Biochemist: The target is bacterial serine acetyltransferase, with this sequence: MTPEQVWRWSQALHRHGFRRSARILKFVNYMLFRAILPPQAQTGRGLRLGHLGLGVVVHPNVTIGADVTIWHHVTISATTWVGSDVRITIEDGVTIGAGSIIVGRHNESLVLGRRCSVGAGSVVTQSIESGAVVVGNPARPIR

The starting minibinder has this sequence: QDAFLEEAENNGGISVDEFKELVKKNPTAQQAYDIMFDEGEEVDEDDVKDFEILYEIYYRYFLQ

Co-folded model of the target and the binder:
Amino acid sequence: MTPEQVWRWSQALHRHGFRRSARILKFVNYMLFRAILPPQAQTGRGLRLGHLGLGVVVHPNVTIGADVTIWHHVTISATTWVGSDVRITIEDGVTIGAGSIIVGRHNESLVLGRRCSVGAGSVVTQSIESGAVVVGNPARPIR
Amino acid sequence: QDAFLEEAENNGGISVDEFKELVKKNPTAQQAYDIMFDEGEEVDEDDVKDFEILYEIYYRYFLQ
């Protein structure tokens, strides 16, 4: 049993109107793995949470594509209220290095483009083009 | 002993308003609440019952 599986189960329960069960699974994920993985978020197939998601925190207004890898201690925070139209979108094949912070500007959507890479410990405040490799605080392309 | 658990047991079932007040008095319970419920989320009596069970498990087996 992995945090990715529990998260996807919670998302399915949420989609089918089983709000209580979804919330219970969210809390179970926190108890077992110390990850905060909300049922309102969307994730694609092949998602990998490094080190069983330890210290990963995701805002409900996040959409994650297929084959994404998110390493431990990553924070993905949309700066908006839950359920607004503002989203952080992580496209297919993205890798987010350990300890990185993906933080949207107030009420502003943010996209991590397909197959981009975020270096460990980076702070991303702006959208990243597909295939780019970014590092630093603020994160900037190095390739 | 955790004050939230003691008062929840003593009250024999609490209203949503009583629940929120008890949670605010206990930083550990408030942290668990913030993990379980989103900001601005509406909480009903069934949610309170769910929280009481989960928080007791969390406090007794994961924090102690």
């Amino acid at each position: 049993m992995t945090p990715e599986q529990v998260w996807r189960w919670s998302q399915a329960l949420h989609r089918h109107g089983f709000r209580r069960s979804a919330r219970i699974l969210k809390f179970v994920n926190y108890m077992l793995f110390r990850a905060i993985l909300p049922p309102q978020a969307q994730t694609g197939r092949g998602l990998r949470l490094g080190h069983l998601g330890l210290g990963v925190v995701v805002h409900p207004n996040v959409t994650i594509g297929a084959d994404v890898t998110i390493w431990h201690h990553v924070t993905i925070s949309a700066t908006t209220w839950v359920g607004s139209d503002v989203r952080i979108t992580i496209e297919d094949g993205v890798t987010i290095g350990a300890g990185s912070i993906i933080v949207g500007r107030h009420n502003e959507s943010l996209v991590l483009g397909r197959r981009c890479s975020v270096g460990a410990g980076s702070v991303v405040t702006q959208s990243i083009e597909s295939g780019a490799v970014v590092v630093g605080n603020p994160a900037r392309p190095i390739r | 002993q955790d004050a939230f658990l003691e008062e929840a047991e003593n009250n024999g079932g609490i209203s949503v308003d009583e629940f929120k007040e008890l949670v605010k008095k206990n930083p550990t319970a408030q942290q668990a609440y913030d993990i379980m419920f989103d900001e601005g989320e509406e909480v009903d009596e069934d949610d309170v019952k769910d929280f009481e069970i989960l928080y007791e498990i969390y406090y007794r087996y994961f924090l102690q």

What does the site look like?

Structural biologist: The structures and outcomes here are all predictions, with no measurements behind them. The site is mostly helical. The target's I24, F27, Y30, M31 and L32 form a hydrophobic patch, bordered by the positively charged R19, R20, R23, K26 and R34. The binder covers the patch with A32 and I35 from helix 3 and L54, Y58 and F62 from helix 4. Its acidic D38, E41, D44, D46, D47 and D50 form salt bridges along the charged border.

Biochemist: Take the binder mutations I to T at position 35, E to N at position 41 and L to V at position 54. Is that design an improvement over the start?

Structural biologist: No, it is predicted to be a large step backward. Originally, I35 rests against the target's F27 and Y30 and makes a backbone hydrogen bond to K26, the loop residue E41 pairs with R23, and L54 touches I24 and F27. The mutant has no reliable bound arrangement. Losing hydrophobic surface and a charge could explain that, but no single mutation can be blamed.

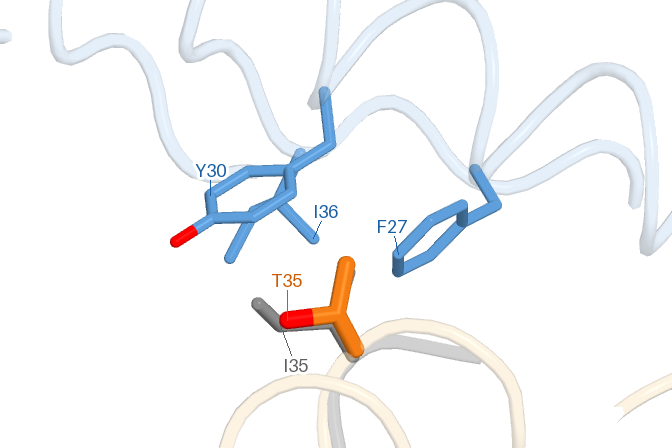
I to T at position 35 is shown near target F27, Y30 and I36, with the old side chain gray, the new one orange and target residues blue. In every panel, a dashed line is a polar contact in that particular model; the text goes by what most predictions agree on, which may be fewer bonds.

Biochemist: What is V to A at position 23 likely to do to binding?

Structural biologist: Likely diminish it, according to the prediction, so the starting design stays. This binder position in helix 2 makes no persistent target contact with either side chain, so the contacts don't explain the result. Perhaps the larger valine helps support the binder's own fold.

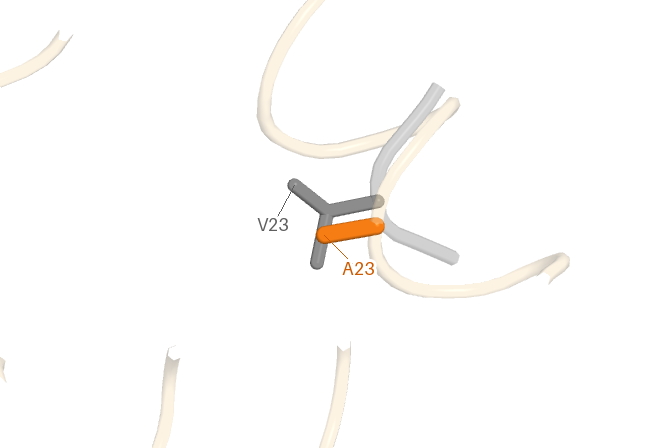
V to A at binder position 23 is shown, with no target residue close enough to draw.

Biochemist: With L to I at position 54, does the design bind more tightly or more loosely than the start?

Structural biologist: Far more loosely, as modelled. Leucine lies against the target's I24 and F27, whereas with isoleucine the binder cannot be placed with confidence. The two side chains are the same size, but isoleucine branches next to the backbone, which may suit both this patch and helix 4 less well.

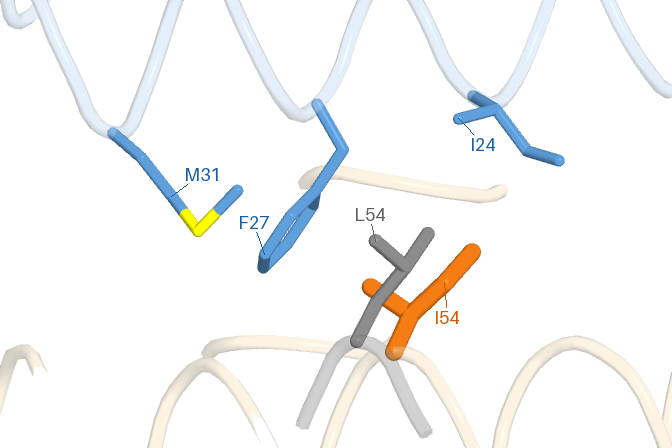
L to I at position 54 is shown with target I24, F27 and M31.

Biochemist: Does F to L at position 62 tend to improve or spoil binding?

Structural biologist: It is predicted to spoil it badly. F62 in helix 4 touches the target's M31 and L32, while leucine reaches only M31. The binder's Y58 also loses its hydrogen bond to R34, and D38 loses contact with V82. The ring seems to provide coverage that helps seat the rest of the interface.

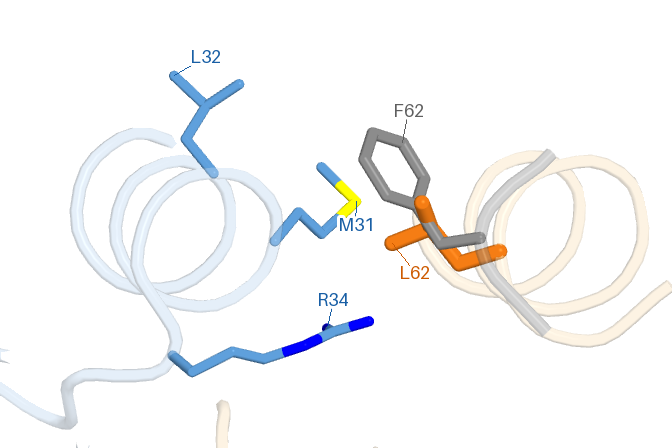
F to L at position 62 is shown with target M31, L32 and R34.

Biochemist: Is a design with E to K at position 41, D to Q at position 47 and Y to L at position 58 an improvement?

Structural biologist: No, the prediction puts it far behind the start. There, E41 pairs with the target's R23, and D47 with R19 and R23. Y58 lies across F27, Y30 and M31 and hydrogen bonds to R34. No convincing complex emerges for the mutant. Reversing one charge, removing another and losing the tyrosine could each hurt, but their effects aren't separated.

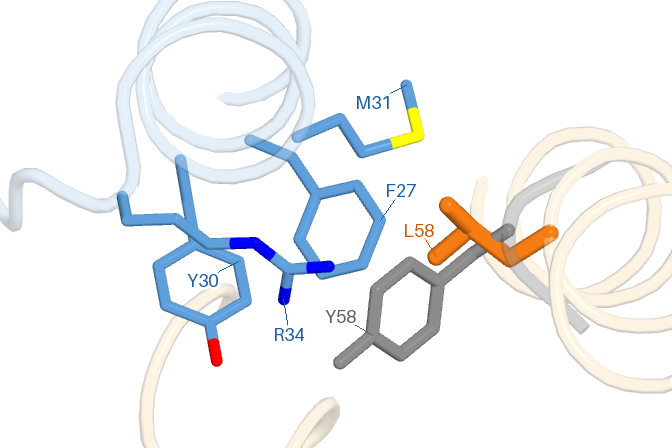
Y to L at position 58 is shown with target F27, Y30, M31 and R34, with the variant laid onto the earlier design's pose.

Biochemist: What is D to K at position 50 likely to do?

Structural biologist: It is expected to diminish binding sharply. D50 in helix 4 forms a salt bridge with the target's R20, and with lysine the binder's placement becomes uncertain. Putting a positive charge beside arginine probably turns attraction into repulsion.

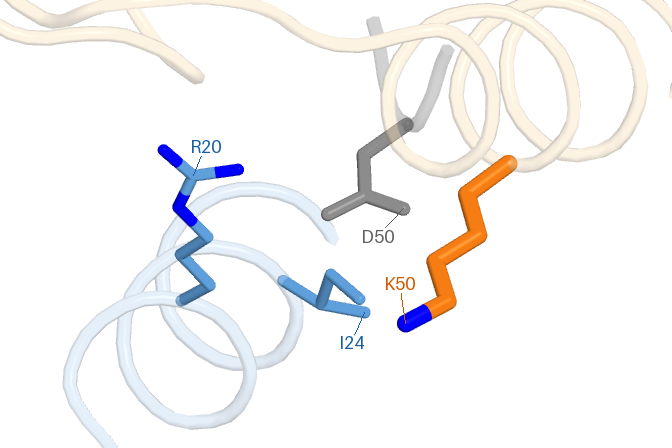
D to K at position 50 is shown with target R20 and I24.

Biochemist: Does F to W at position 62 make binding tighter or looser?

Structural biologist: Much looser in the prediction, so the start remains the best design so far. Phenylalanine fits against the target's M31 and L32, but tryptophan gives no dependable binding geometry. Since the smaller leucine also fares poorly, size and shape appear to matter here beyond hydrophobicity alone.

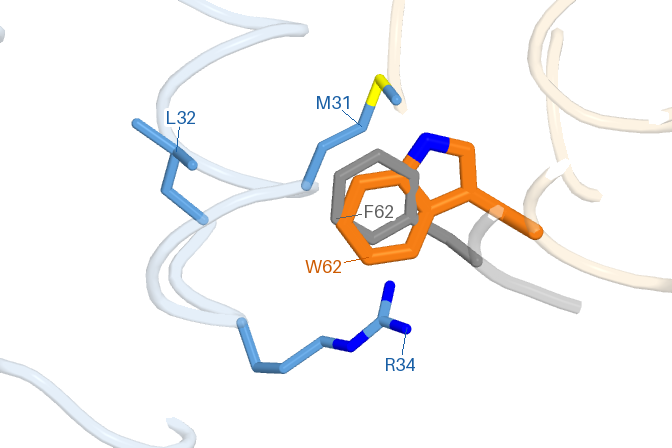
F to W at position 62 is shown with target M31, L32 and R34.

Biochemist: Does D to F at position 44 tend to improve or spoil binding?

Structural biologist: It improves predicted binding, and this becomes the best design so far. This loop position trades a salt bridge with the target's R19 for packing against the same residue. Arginine offers a hydrocarbon stem and a flat charged tip, both of which can suit an aromatic ring.

Elsewhere, the binder's M36 gains contact with F27, D38 shifts from Q40 and V82 to P60, E41 gains a hydrogen bond to Q40, and F62 leaves L32. The benefit may partly reflect that rearrangement.

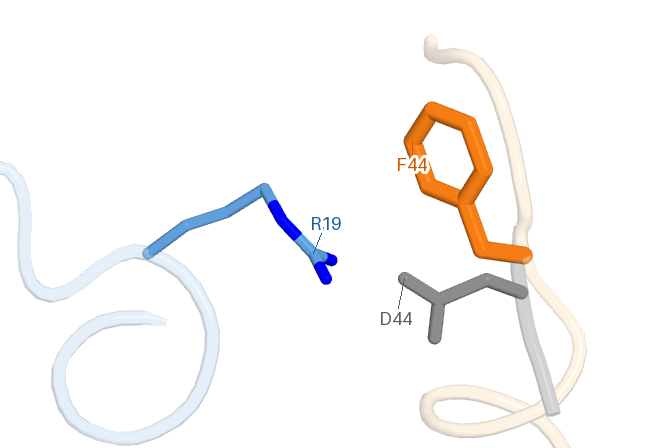
D to F at position 44 is shown with target R19.

Biochemist: Is F to S at position 44 an improvement over that design?

Structural biologist: No, it is a predicted step backward. Serine makes no lasting contact where the ring meets the target's R19, and the binder's D47 loses its salt bridge to R19 too. D38 leaves P60 and replaces E41 as the partner of Q40. Serine is probably too small to engage the arginine, and F44 stays.

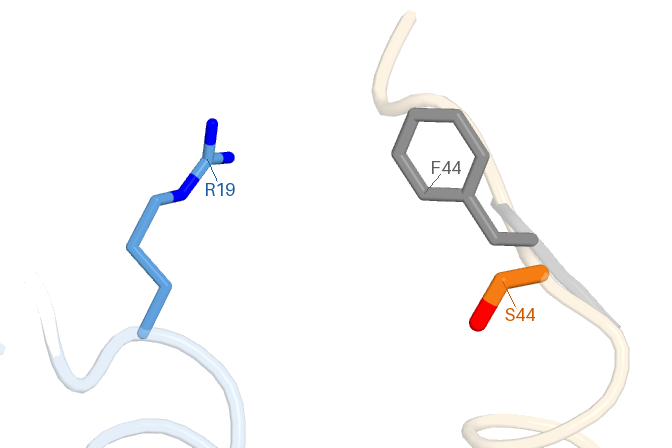
F to S at position 44 is shown with target R19.

Biochemist: What are A to F at position 32, E to L at position 41 and F to H at position 62 likely to do together?

Structural biologist: Greatly diminish binding, by the prediction. In the best design so far, A32 touches the target's F27, E41 engages R23 and Q40, and F62 meets M31. The mutant has no well-defined placement. Crowding at 32, a lost charge at 41 and a more polar ring at 62 are all possible causes.

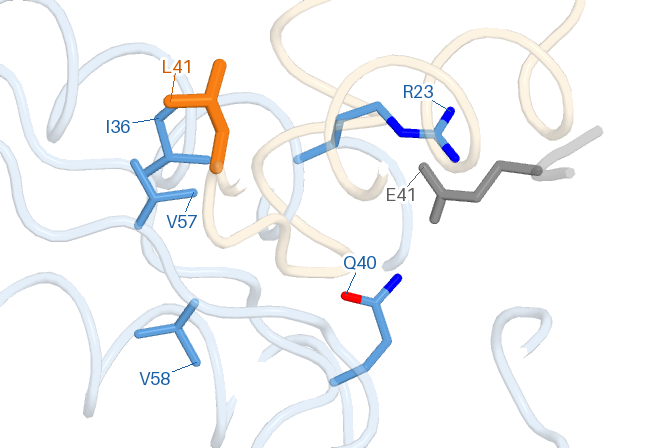
E to L at position 41 is shown with target R23, I36, Q40, V57 and V58, with the variant laid onto the earlier design's pose.

Biochemist: With D to F at position 50, does the binder hold more tightly or more loosely?

Structural biologist: Far more loosely, as computed. The ring contacts the target's R20 and I24, but this position's salt bridge to R20 is gone. Although the binder's D47 picks up R20, M36 loses R23 and F27, among other shifts. Together with the lysine result, this suggests that position 50 needs its negative charge.

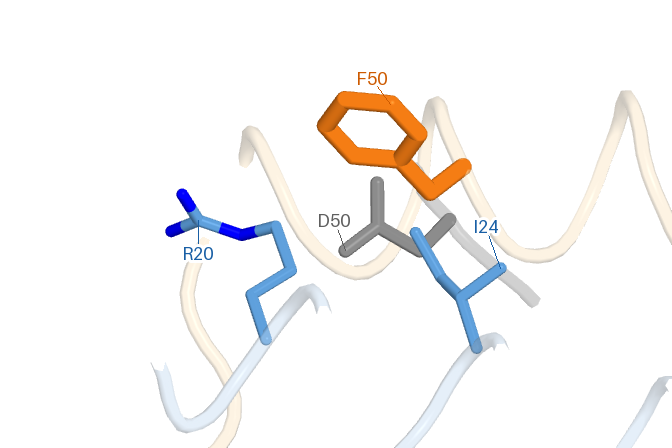
D to F at position 50 is shown with target R20 and I24.

Biochemist: Does F to L at position 44 tend to improve or spoil binding?

Structural biologist: It tends to spoil it in the model, so F44 is kept. Leucine doesn't maintain the contact with the target's R19. The binder's F62 regains L32 and D38 returns to Q40, but the contacts that M36, D38 and E41 gain with F44 disappear. A flat aromatic face may suit this arginine better than a branched hydrocarbon does.

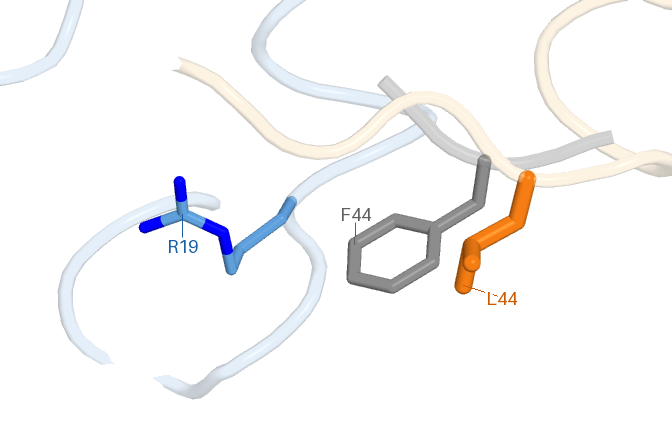
F to L at position 44 is shown with target R19.

Biochemist: Is L to Y at position 54 an improvement over the best design so far?

Structural biologist: No, it is modelled as a large step backward. Tyrosine still touches the target's I24 and F27, but the binder's A32 and I35 lose F27, and I35 loses its backbone hydrogen bond to K26. New contacts from M36 and I57 apparently don't compensate. The larger ring may displace helix 3 from its seat.

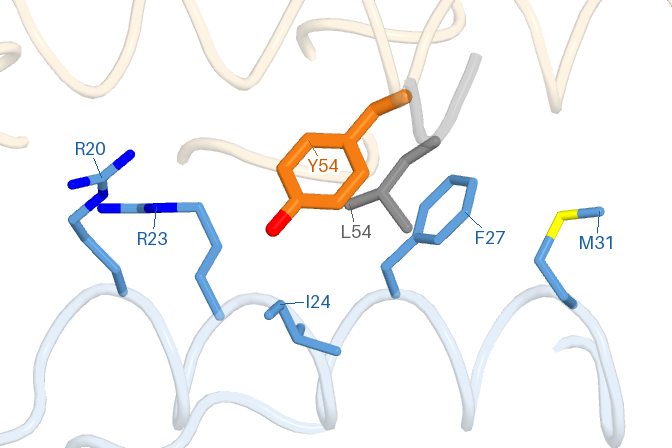
L to Y at position 54 is shown with target R20, R23, I24, F27 and M31.

Biochemist: What is D to T at position 47 likely to do?

Structural biologist: It is expected to weaken binding severely. From helix 4, D47 bridges the target's R19 and R23, and the threonine design finds no trustworthy bound position. A neutral hydroxyl probably cannot replace a carboxylate between arginines, and threonine is also a poor helix former.

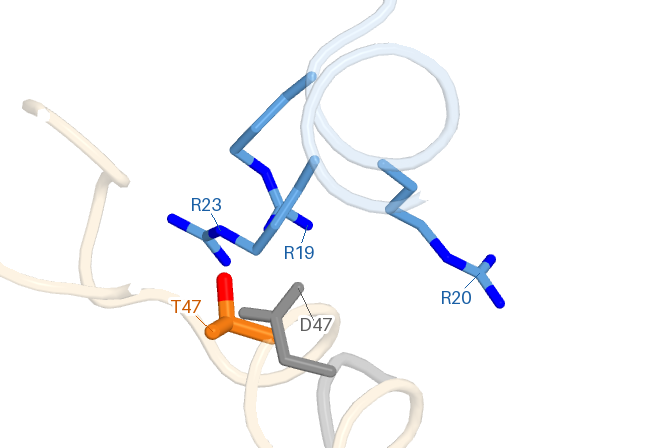
D to T at position 47 is shown with target R19, R20 and R23, with the variant laid onto the earlier design's pose.

Biochemist: Take D to S at position 2, A to L at position 8 and N to D at position 26. Is binding tighter or looser?

Structural biologist: Tighter, in the prediction, and all three are carried forward with F44. Binder positions 2 and 26 lie in loops and position 8 in helix 1. None contacts the target consistently before or after, so the contacts offer no explanation. An effect on the binder's fold is possible, but no one mutation can take the credit.

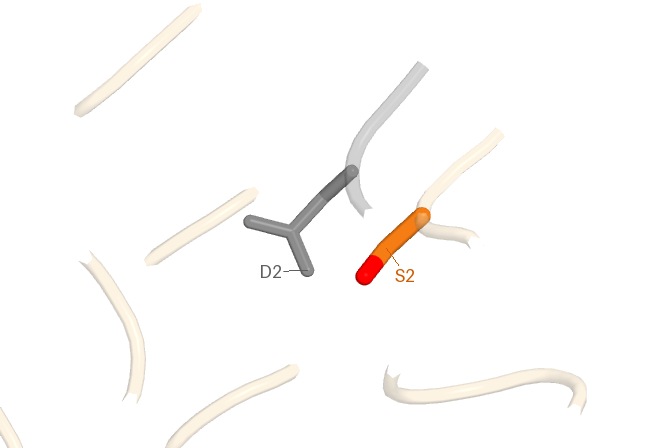
D to S at position 2 is shown, with no target residue close enough to draw.

Biochemist: Does I to V at position 35 tend to improve or spoil binding?

Structural biologist: It improves computed binding over the best design so far, and it is kept. Like isoleucine in that design, valine touches the target's F27, Y30 and I36 and makes the backbone hydrogen bond to K26. The binder's D38 also gains contact with V82. A slightly smaller side chain that is still nonpolar may let helix 3 and the following loop settle more comfortably.

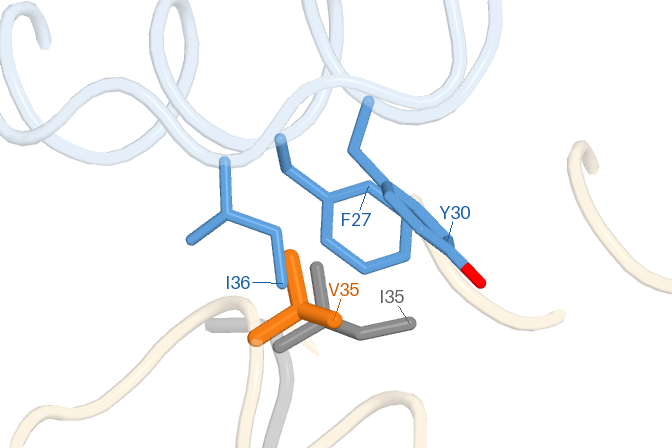
I to V at position 35 is shown with target F27, Y30 and I36.

Biochemist: Which design is best overall?

Structural biologist: The one carrying S2, L8, D26, V35 and F44 is predicted to bind far better than the start, with a confidently modelled interface. Its sequence is: QSAFLEELENNGGISVDEFKELVKKDPTAQQAYDVMFDEGEEVFEDDVKDFEILYEIYYRYFLQ

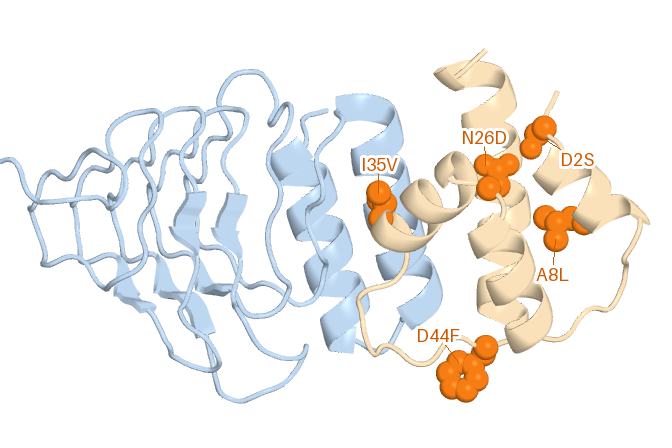
The final complex is shown with the target pale blue, the binder pale orange and side chains that differ from the start as orange spheres.

Biochemist: So what does this target want from a binder?

Structural biologist: The predictions favor a closely fitted hydrophobic center with an acidic border. Around the target's F27, that means a small A32, a compact V35, M36 and L54. The binder's Y58 spans the patch and hydrogen bonds to Y30 and R34, while F62 covers M31 and L32. Along the border, the binder's D38 pairs with K26, E41 with R23, D46 and D50 with R20, and D47 with R19 and R23. Phenylalanine is favored at 44, although its R19 contact is not a steady feature of the final complex.

The predictions argue against giving up the acids at 47 and 50, trimming the binder's V23, or changing the size and shape of L54 and F62, where even conservative mutations are costly.